# A minibinder against the FAD-binding domain of Giardia flavohemoprotein-2

The target was the FR-type FAD-binding domain of flavohemoprotein-2 from Giardia intestinalis.

Target sequence: RQTRTFRVEEKTRVNEVICRFRLVPAKGGASVVQHKPGQYLAIFVRNPELFQHQQIRQYSIMSAPNSAYYEIAVHKDGAGTVSRYLHDHVDTGDLLEVAPPYGDFFLR

Starting binder sequence: SPNEQRVRKLLAKTARVMAKLSSLISELERKKSAGEEIDVKRLQKYKDAYEEANAVYSIMKSALASGEEDAYELAISIAEEFLKEYFFFQ

This is the structural model for those sequences.
């Protein structure tokens, strides 16, 4: 398993603090690993002007399982400064590095 | 398995980093709630580090639950980079 480059296909502002991001493989027509309900995506952000090193955050996958895309809901303050960065600086067409879906329903 | 054991070791290290960060966050939050002036940038830095550690921890837990070798390899790569960057908290 390895990270893949995804493109933001759609960014929808749900309200003042929540944005929904639809992510597809950057290479058009490619499929994604189908997630299971309750799984997460790890999003990798590299921006030397804003962060001293790579940032990794996880977000719940909100879309129904499918092989075409993932959707995540990002609360502006939910995962620290990376969530705010996604809200303010990441738009349709931008690229993100994404790990395959993971997580179990077992313990927290 | 060597990779499984490596993941378990990295998981323990990440858990220790999370425990240290949680303690530091809790102390600053307590002071803030008591009306004391606190270093807000440092508090945010600890919270950001905790969120990253939590993601790394979850990736390793998922790898262990799956038992898949490629999941171990990805988890190791991610966790080793994270722990190198957060050496101070180890």
């Amino acid at each position: 398993r390895q990270t893949r480059t995804f493109r933001v296909e759609e960014k929808t502002r749900v309200n003042e603090v929540i944005c929904r991001f639809r992510l597809v493989p950057a290479k058009g027509g490619a499929s994604v690993v189908q997630h299971k309900p309750g799984q997460y995506l790890a999003i990798f952000v590299r921006n030397p002007e804003l962060f001293q090193h790579q940032q990794i955050r996880q977000y719940s996958i909100m879309s129904a399982p499918n092989s075409a895309y993932y959707e995540i809901a990002v609360h502006k303050d939910g995962a620290g400064t990376v969530s705010r960065y996604l809200h303010d600086h990441v738009d349709t067409g931008d690229l993100l590095e994404v790990a395959p879906p993971y997580g179990d329903f077992f313990l927290r | 398995s060597p990779n499984e054991q490596r993941v378990r070791k990295l998981l323990a290290k990440t858990a220790r980093v999370m425990a240290k960060l949680s303690s530091l966050i809790s102390e600053l939050e307590r002071k803030k709630s008591a009306g004391e002036e606190i270093d807000v940038k440092r508090l945010q830095k600890y919270k950001d580090a905790y969120e990253e550690a939590n993601a790394v921890y979850s990736i390793m837990k998922s790898a262990l639950a799956s038992g898949e070798e490629d999941a171990y390899e990805l988890a190791i790569s991610i966790a080793e980079e994270f722990l190198k960057e957060y050496f101070f908290f180890q």

Every structure here was predicted, and every statement about binding was inferred from those predictions, with nothing measured.

## Along the binder's second helix

We begin with K9A+S62R. On the binder, K9 sat in helix 1 with no steady target contact, while S62, in helix 2, lay against the target's Y102 and hydrogen-bonded to the backbone of its G103. The variant ranked worse than the start, and it could not be placed on the target with confidence. Arginine may have been too long for a spot where serine reached the target's backbone, although the two swaps were not separated.

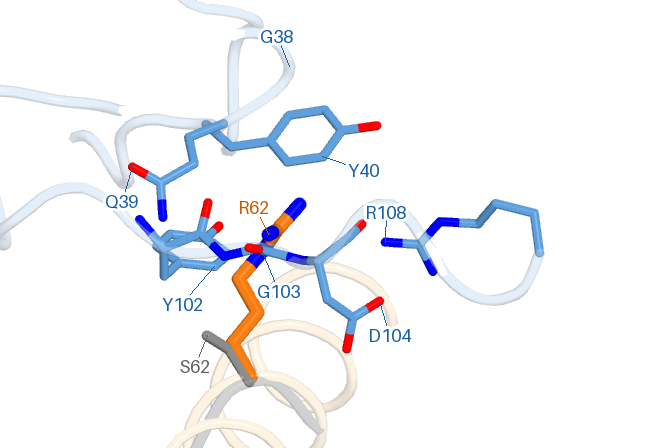
S62R near the target's Y102, G103 and D104, with the variant laid onto the earlier pose, the old side chain gray, the new one orange and target residues blue. Throughout, dashed lines are the polar contacts of just the one model drawn; the text follows the consensus of the predictions, so the two can differ.

Next came N54W+E85N. N54, in helix 2, only grazed the target's Q58, and E85, in helix 3, rested on the target's H53. This pair was computed to be unfavorable, and no reliable pose emerged. Perhaps tryptophan crowded the edge of the interface, or perhaps the shorter, neutral asparagine gave up something that glutamate supplied.

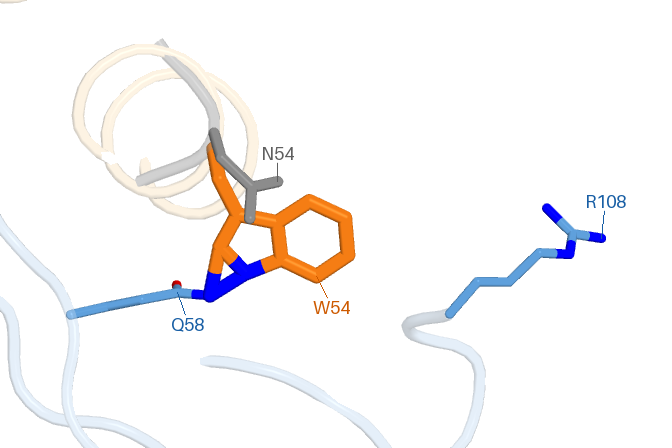
The binder's N54W beside the target's Q58 and R108.

D48W+A55V changed two residues in helix 2. D48 formed a salt bridge with the target's R57 and hydrogen-bonded to both that arginine and the target's T81. A55 nestled against the target's I56, R57 and Q58. The swaps were expected to reduce affinity, and the binder's position became uncertain. Either could have been responsible: tryptophan removed the charge facing the arginine, and valine added a branch where alanine fitted close to a strand.

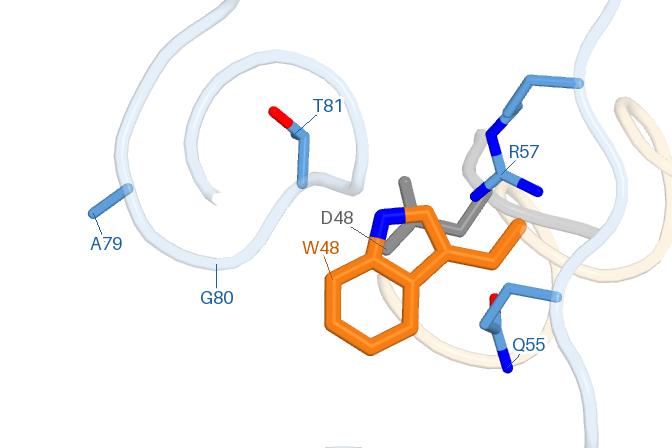
The binder's D48W with the target's R57, A79 and T81.

In D48Q+N54Y, the same aspartate, partner to the target's R57 and T81, became a neutral amide, and the asparagine that brushed the target's Q58 became aromatic. The result ranked below the start, again without a dependable pose. Glutamine can hydrogen-bond but cannot form a salt bridge, so the lost charge was a plausible cause. So was a bulky ring at binder position 54.

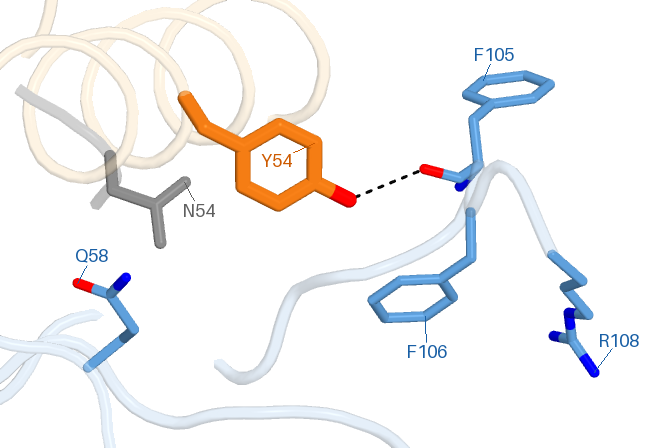
The binder's N54Y near the target's Q58, F105 and F106.

S58N was a single swap in helix 2, where the serine hydrogen-bonded to the target's Q58 and touched its Y102. The modelled interface improved, and this variant became the current lead. Asparagine kept the hydrogen bond and now rested against the target's Q58 instead of the tyrosine, suggesting that its longer amide fitted that glutamine better. Elsewhere, the binder's E52 traded a salt bridge with the target's R57 for a hydrogen bond to the backbone of the target's I56, and the binder's F89 met the target's Q52 and H53.

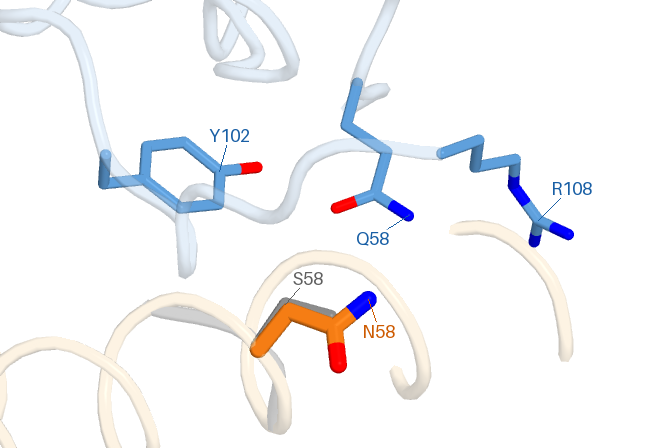
The binder's S58N with the target's Q58, Y102 and R108.

With S58N carried forward, D48S+I59P shortened the aspartate that held the target's R57 and T81, and replaced the helix 2 isoleucine lying on the target's Y102. It ranked far worse than the current lead, with no trustworthy placement. There were two likely problems. Serine had no charge to offer the arginine, and proline, which lacks the backbone hydrogen that a helix relies on, may have distorted the binding helix.

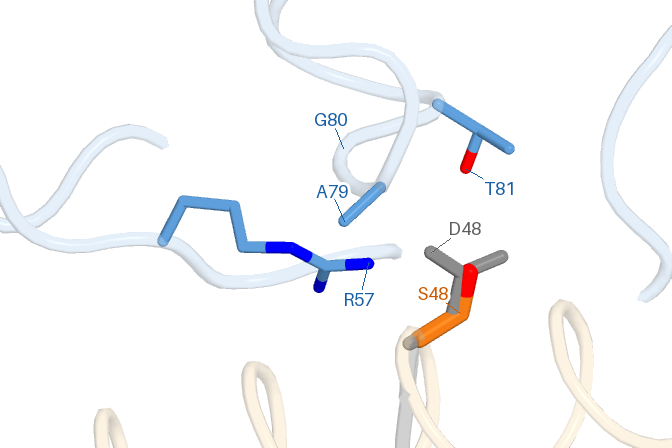
The binder's D48S near the target's R57 and T81, with the variant laid onto the earlier pose.

I59Y changed only that isoleucine beside the target's Y102. The swap was computed to be strongly unfavorable, and the complex could not be modelled confidently. Here the loss belonged to one position. My reading is that the space suited a compact aliphatic side chain and could not accommodate a long ring with a polar tip.

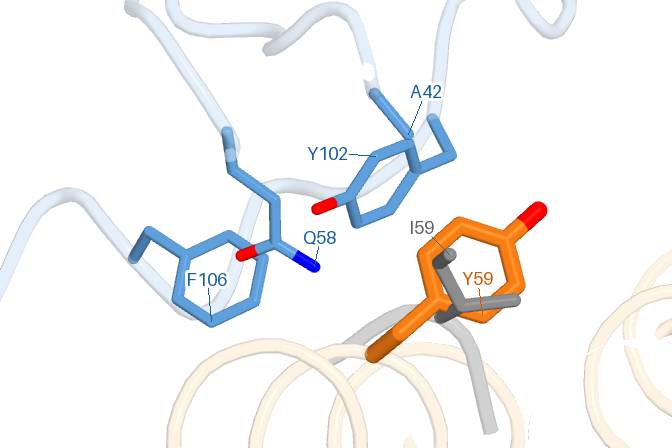
The binder's I59Y among the target's A42, Q58, Y102 and F106.

## Facing the target's Q52 to R57

K45N+E52S brought two swaps to helix 2. K45 had no lasting contact with the target, while E52 lay along the target's Q55 and I56 and hydrogen-bonded to the latter's backbone. Together they were expected to enhance affinity greatly, and both joined S58N in the current lead.

The binder's S52 kept that backbone bond and added a hydrogen bond to the target's R57, while its N45 just reached the target's Q52. In helix 3, E85 gained a salt bridge to the target's R46 and a hydrogen bond to the backbone of the target's Q54. The binder's Y86 also took over from its F89 against the target's H53. A small serine plausibly let the helices settle closer to the target, though this variant alone could not divide the credit.

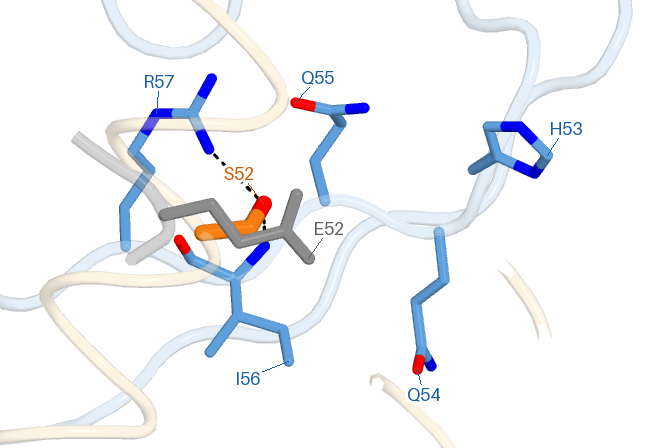
The binder's E52S alongside the target's Q55, I56 and R57.

Y86N replaced the helix 3 tyrosine that leaned on the target's H53. The ranking stayed about level, so the current lead was kept. Asparagine hardly reached the histidine, and the binder's E85 lost its links to the target's R46 and Q54. Meanwhile the binder's N45 gained a hydrogen bond to the target's Q52, and the binder's D70 touched the target's R1. The gains and losses may have cancelled.

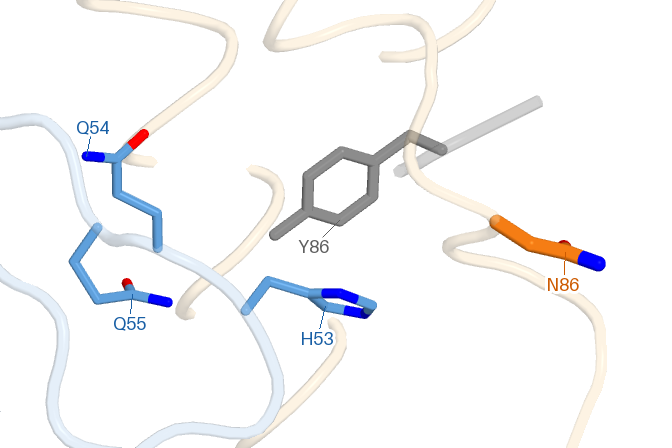
The binder's Y86N by the target's H53, Q54 and Q55.

E51Y+V56F put two aromatic rings on helix 2, where E51 rested on the target's R57 and V56 skimmed the target's I56. The modelled interface deteriorated sharply. Yet the tyrosine spread across the target's R57, A79 and G80, and the phenylalanine still only skimmed the isoleucine. These contacts did not explain the loss, a reminder that touching more of the target need not help.

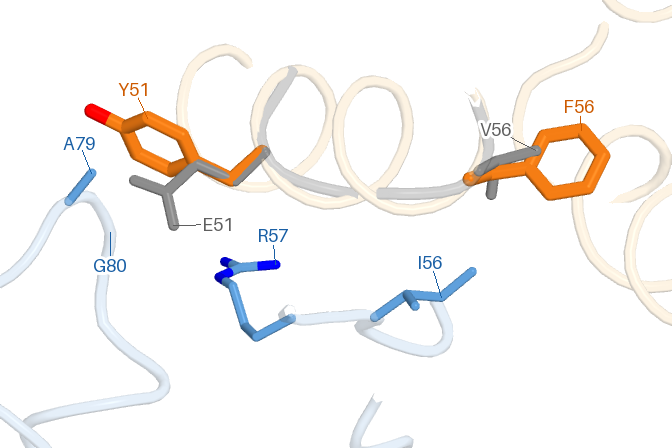
The binder's E51Y+V56F with the target's I56, R57, A79 and G80.

Both swaps in L74N+E85L lay in helix 3. L74 sat against the target's Q2 and P100, and E85 engaged the target's R46, H53 and Q54 backbone. The combination was expected to reduce affinity. Of those target partners, the asparagine kept only Q2 and the new leucine only H53. Leucine could supply neither the salt bridge nor the hydrogen bond, and asparagine no longer covered the nonpolar proline, so either swap could have carried the cost.

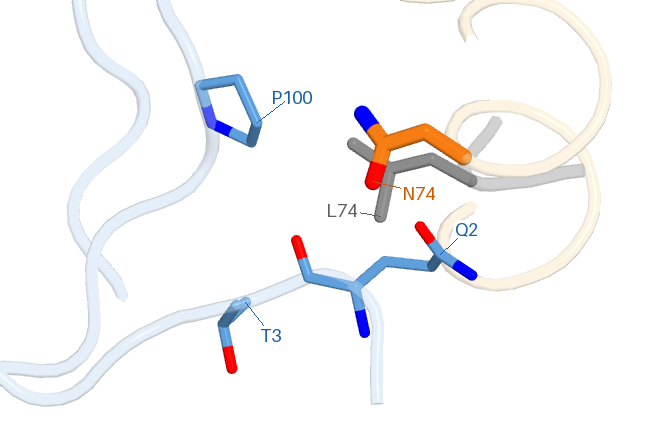
The binder's L74N near the target's Q2, T3 and P100.

S52M exchanged the binder serine that hydrogen-bonded to the target's R57 and I56 backbone. It ranked far below the current lead. Methionine lay on the target's Q55 and I56 but made neither bond. The binder's E85 also let go of the target's R46 and Q54, and the binder's Y86 left the target's H53. Taken with the earlier glutamate, this suggested that a long side chain here, charged or not, kept the end of helix 3 from seating well.

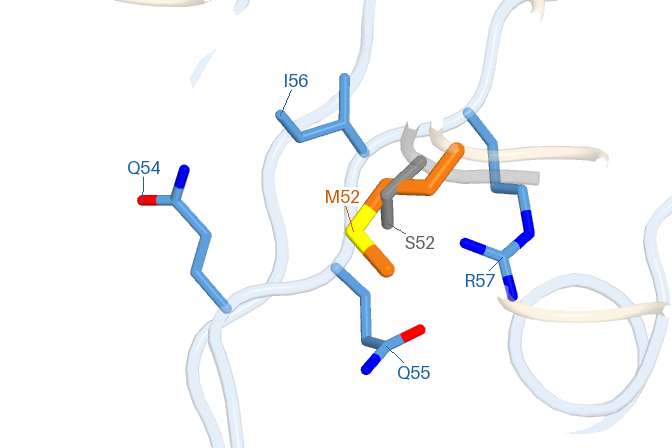
The binder's S52M beside the target's Q55, I56 and R57.

E51W placed the largest side chain where the binder's glutamate touched the target's R57. It was computed to be roughly neutral and was not carried forward. Tryptophan rested on the same arginine, and farther away the binder's E68 and D70 formed salt bridges with the target's R1. Binder position 51 apparently tolerated a ring, which cast some suspicion on V56F in the earlier pair, without clearing the tyrosine.

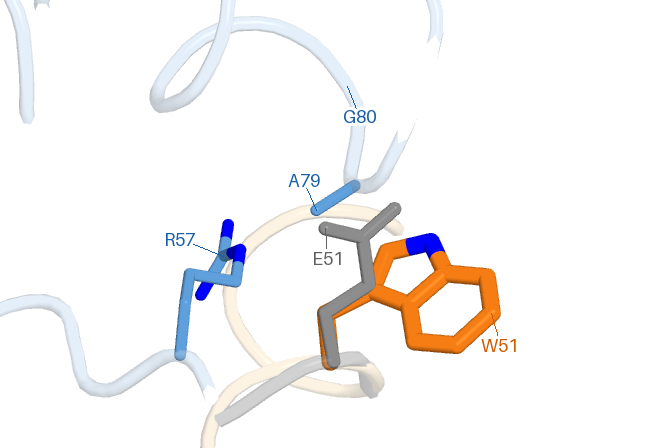
The binder's E51W with the target's R57, A79 and G80.

E51Q+K61R neutralized that same glutamate beside the target's R57 and altered a helix 2 lysine that had no regular target partner. Predicted affinity was essentially unchanged, and the current lead stood. Glutamine stayed against the target's arginine and added a hydrogen bond to it, while the binder's R61 found no steady contact. Once more, a negative charge at binder position 51 seemed dispensable.

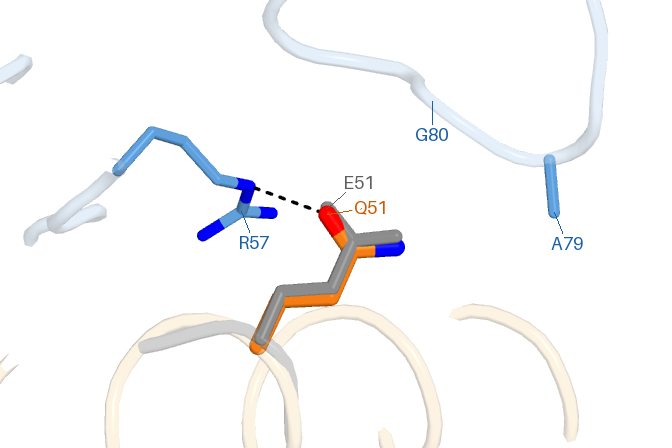
The binder's E51Q next to the target's R57, A79 and G80.

## The binder's third helix and the target's loops

Y86N+F88E combined two swaps near the binder's C terminus. Y86 lay on the target's H53, and F88, in the loop after helix 3, made no consistent contact. The pair was computed to be favorable, and both swaps entered the current lead.

The new residues made only glancing contact, N86 with the target's H53 and E88 with the target's Q52 and H53. Elsewhere, the binder's N45 hydrogen-bonded to the target's Q52, the binder's D70 formed a salt bridge with the target's R1, and the binder's E85 added a backbone hydrogen bond with the target's H53. Since Y86N alone had been neutral, F88E appeared to make the difference, by itself or in combination. Replacing a possibly exposed phenylalanine with a charged residue may have helped the tail settle.

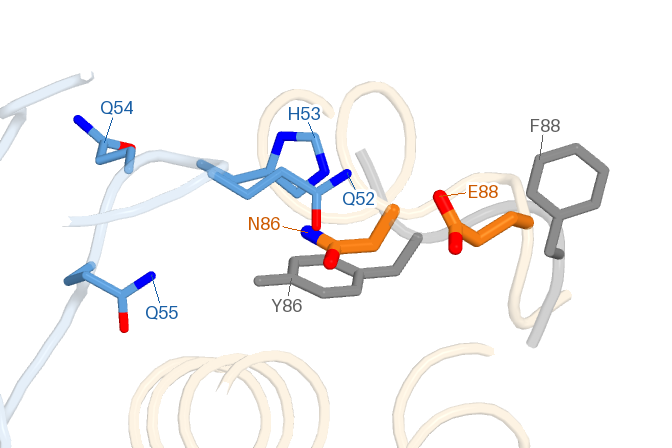
The binder's Y86N+F88E near the target's Q52, H53 and Q54.

N58D+L74W put a charge on the binder residue that hydrogen-bonded to the target's Q58, and enlarged the leucine that now touched the target's R1, Q2 and P100. The modelled interface deteriorated. Aspartate preserved the hydrogen bond, but tryptophan left the target's Q2 and P100 for its A99 and Y102, and the binder's D48 lost its salt bridge to the target's R57. The larger ring may have shifted the binder, though the added charge could also have contributed.

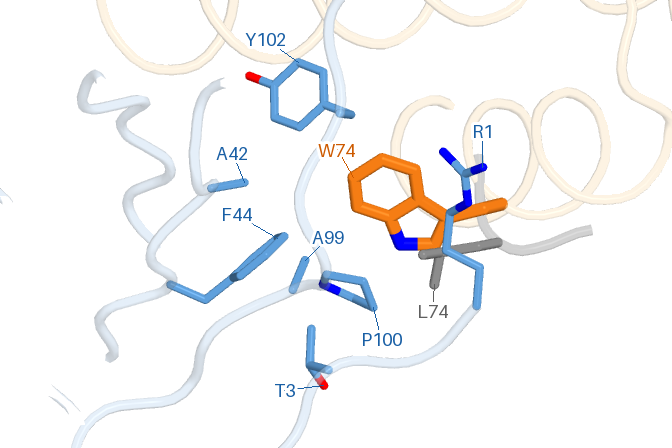
The binder's L74W among the target's R1, A99, P100 and Y102.

K41A+A65E changed opposite ends of helix 2. K41 made faint contact with the target's L50, and A65 sat against the target's F105 and L107. The variant ranked about the same as the current lead and was not adopted. The new alanine had no steady contact, and the glutamate lay against the target's D104, close to a like charge. The binder's Q44 gained a hydrogen bond to the backbone of the target's A79, which may have offset some repulsion.

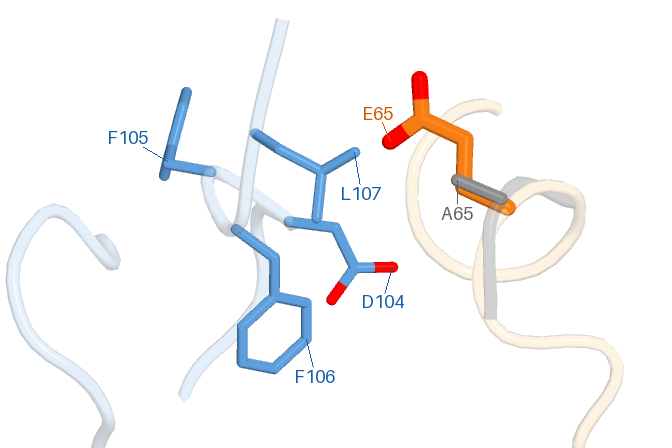
The binder's A65E by the target's D104, F105 and L107.

## The interface as a whole

The best design overall carried K45N+E52S+S58N+Y86N+F88E. It ranked far better than the start, and its interface was predicted with confidence.

Final binder sequence: SPNEQRVRKLLAKTARVMAKLSSLISELERKKSAGEEIDVKRLQNYKDAYESANAVYNIMKSALASGEEDAYELAISIAEEFLKENFEFQ

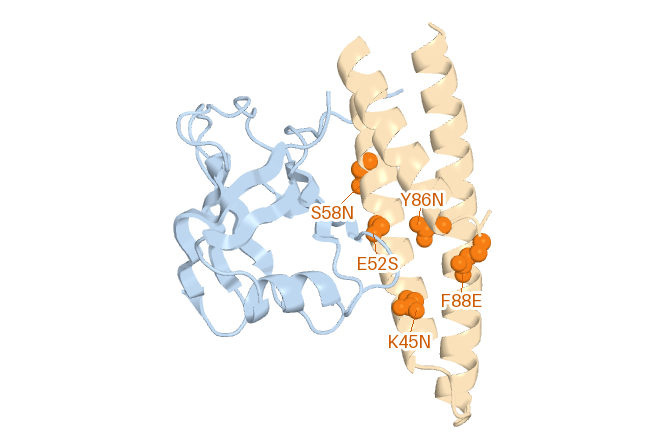
The whole final complex, with the target pale blue, the binder pale orange and the side chains that differ from the start as orange spheres.

So what did this target want? On binder helix 2, the predictions favored short polar side chains facing the target's I56, R57 and Q58: serine at 52 and asparagine at 58, each supported by a single-swap comparison. Aspartate at 48 held the target's R57 and T81, and every variant replacing it ranked worse, though each carried another swap. Alanine at 55 fitted against the strand, while isoleucine at 59 and serine at 62 met the target's Y102.

On binder helix 3, the favored design paired acids with the target's arginines: D70 with R1, and E81 and E85 with R46. Between them, the binder's L74 and I78 gave aliphatic cover to the target's P100 and F44, respectively. Near the target's Q52 and H53, it had polar residues at binder positions 45, 86 and 88.

The predictions argued most clearly against a long side chain at binder position 52 and tyrosine at 59. Paired swaps also counselled against proline at 59, added bulk at 54, 55, 56 or 62, and replacing the binder's L74 or E85. Binder positions 41, 51, 61 and 65 each accepted at least one swap with little change in predicted affinity.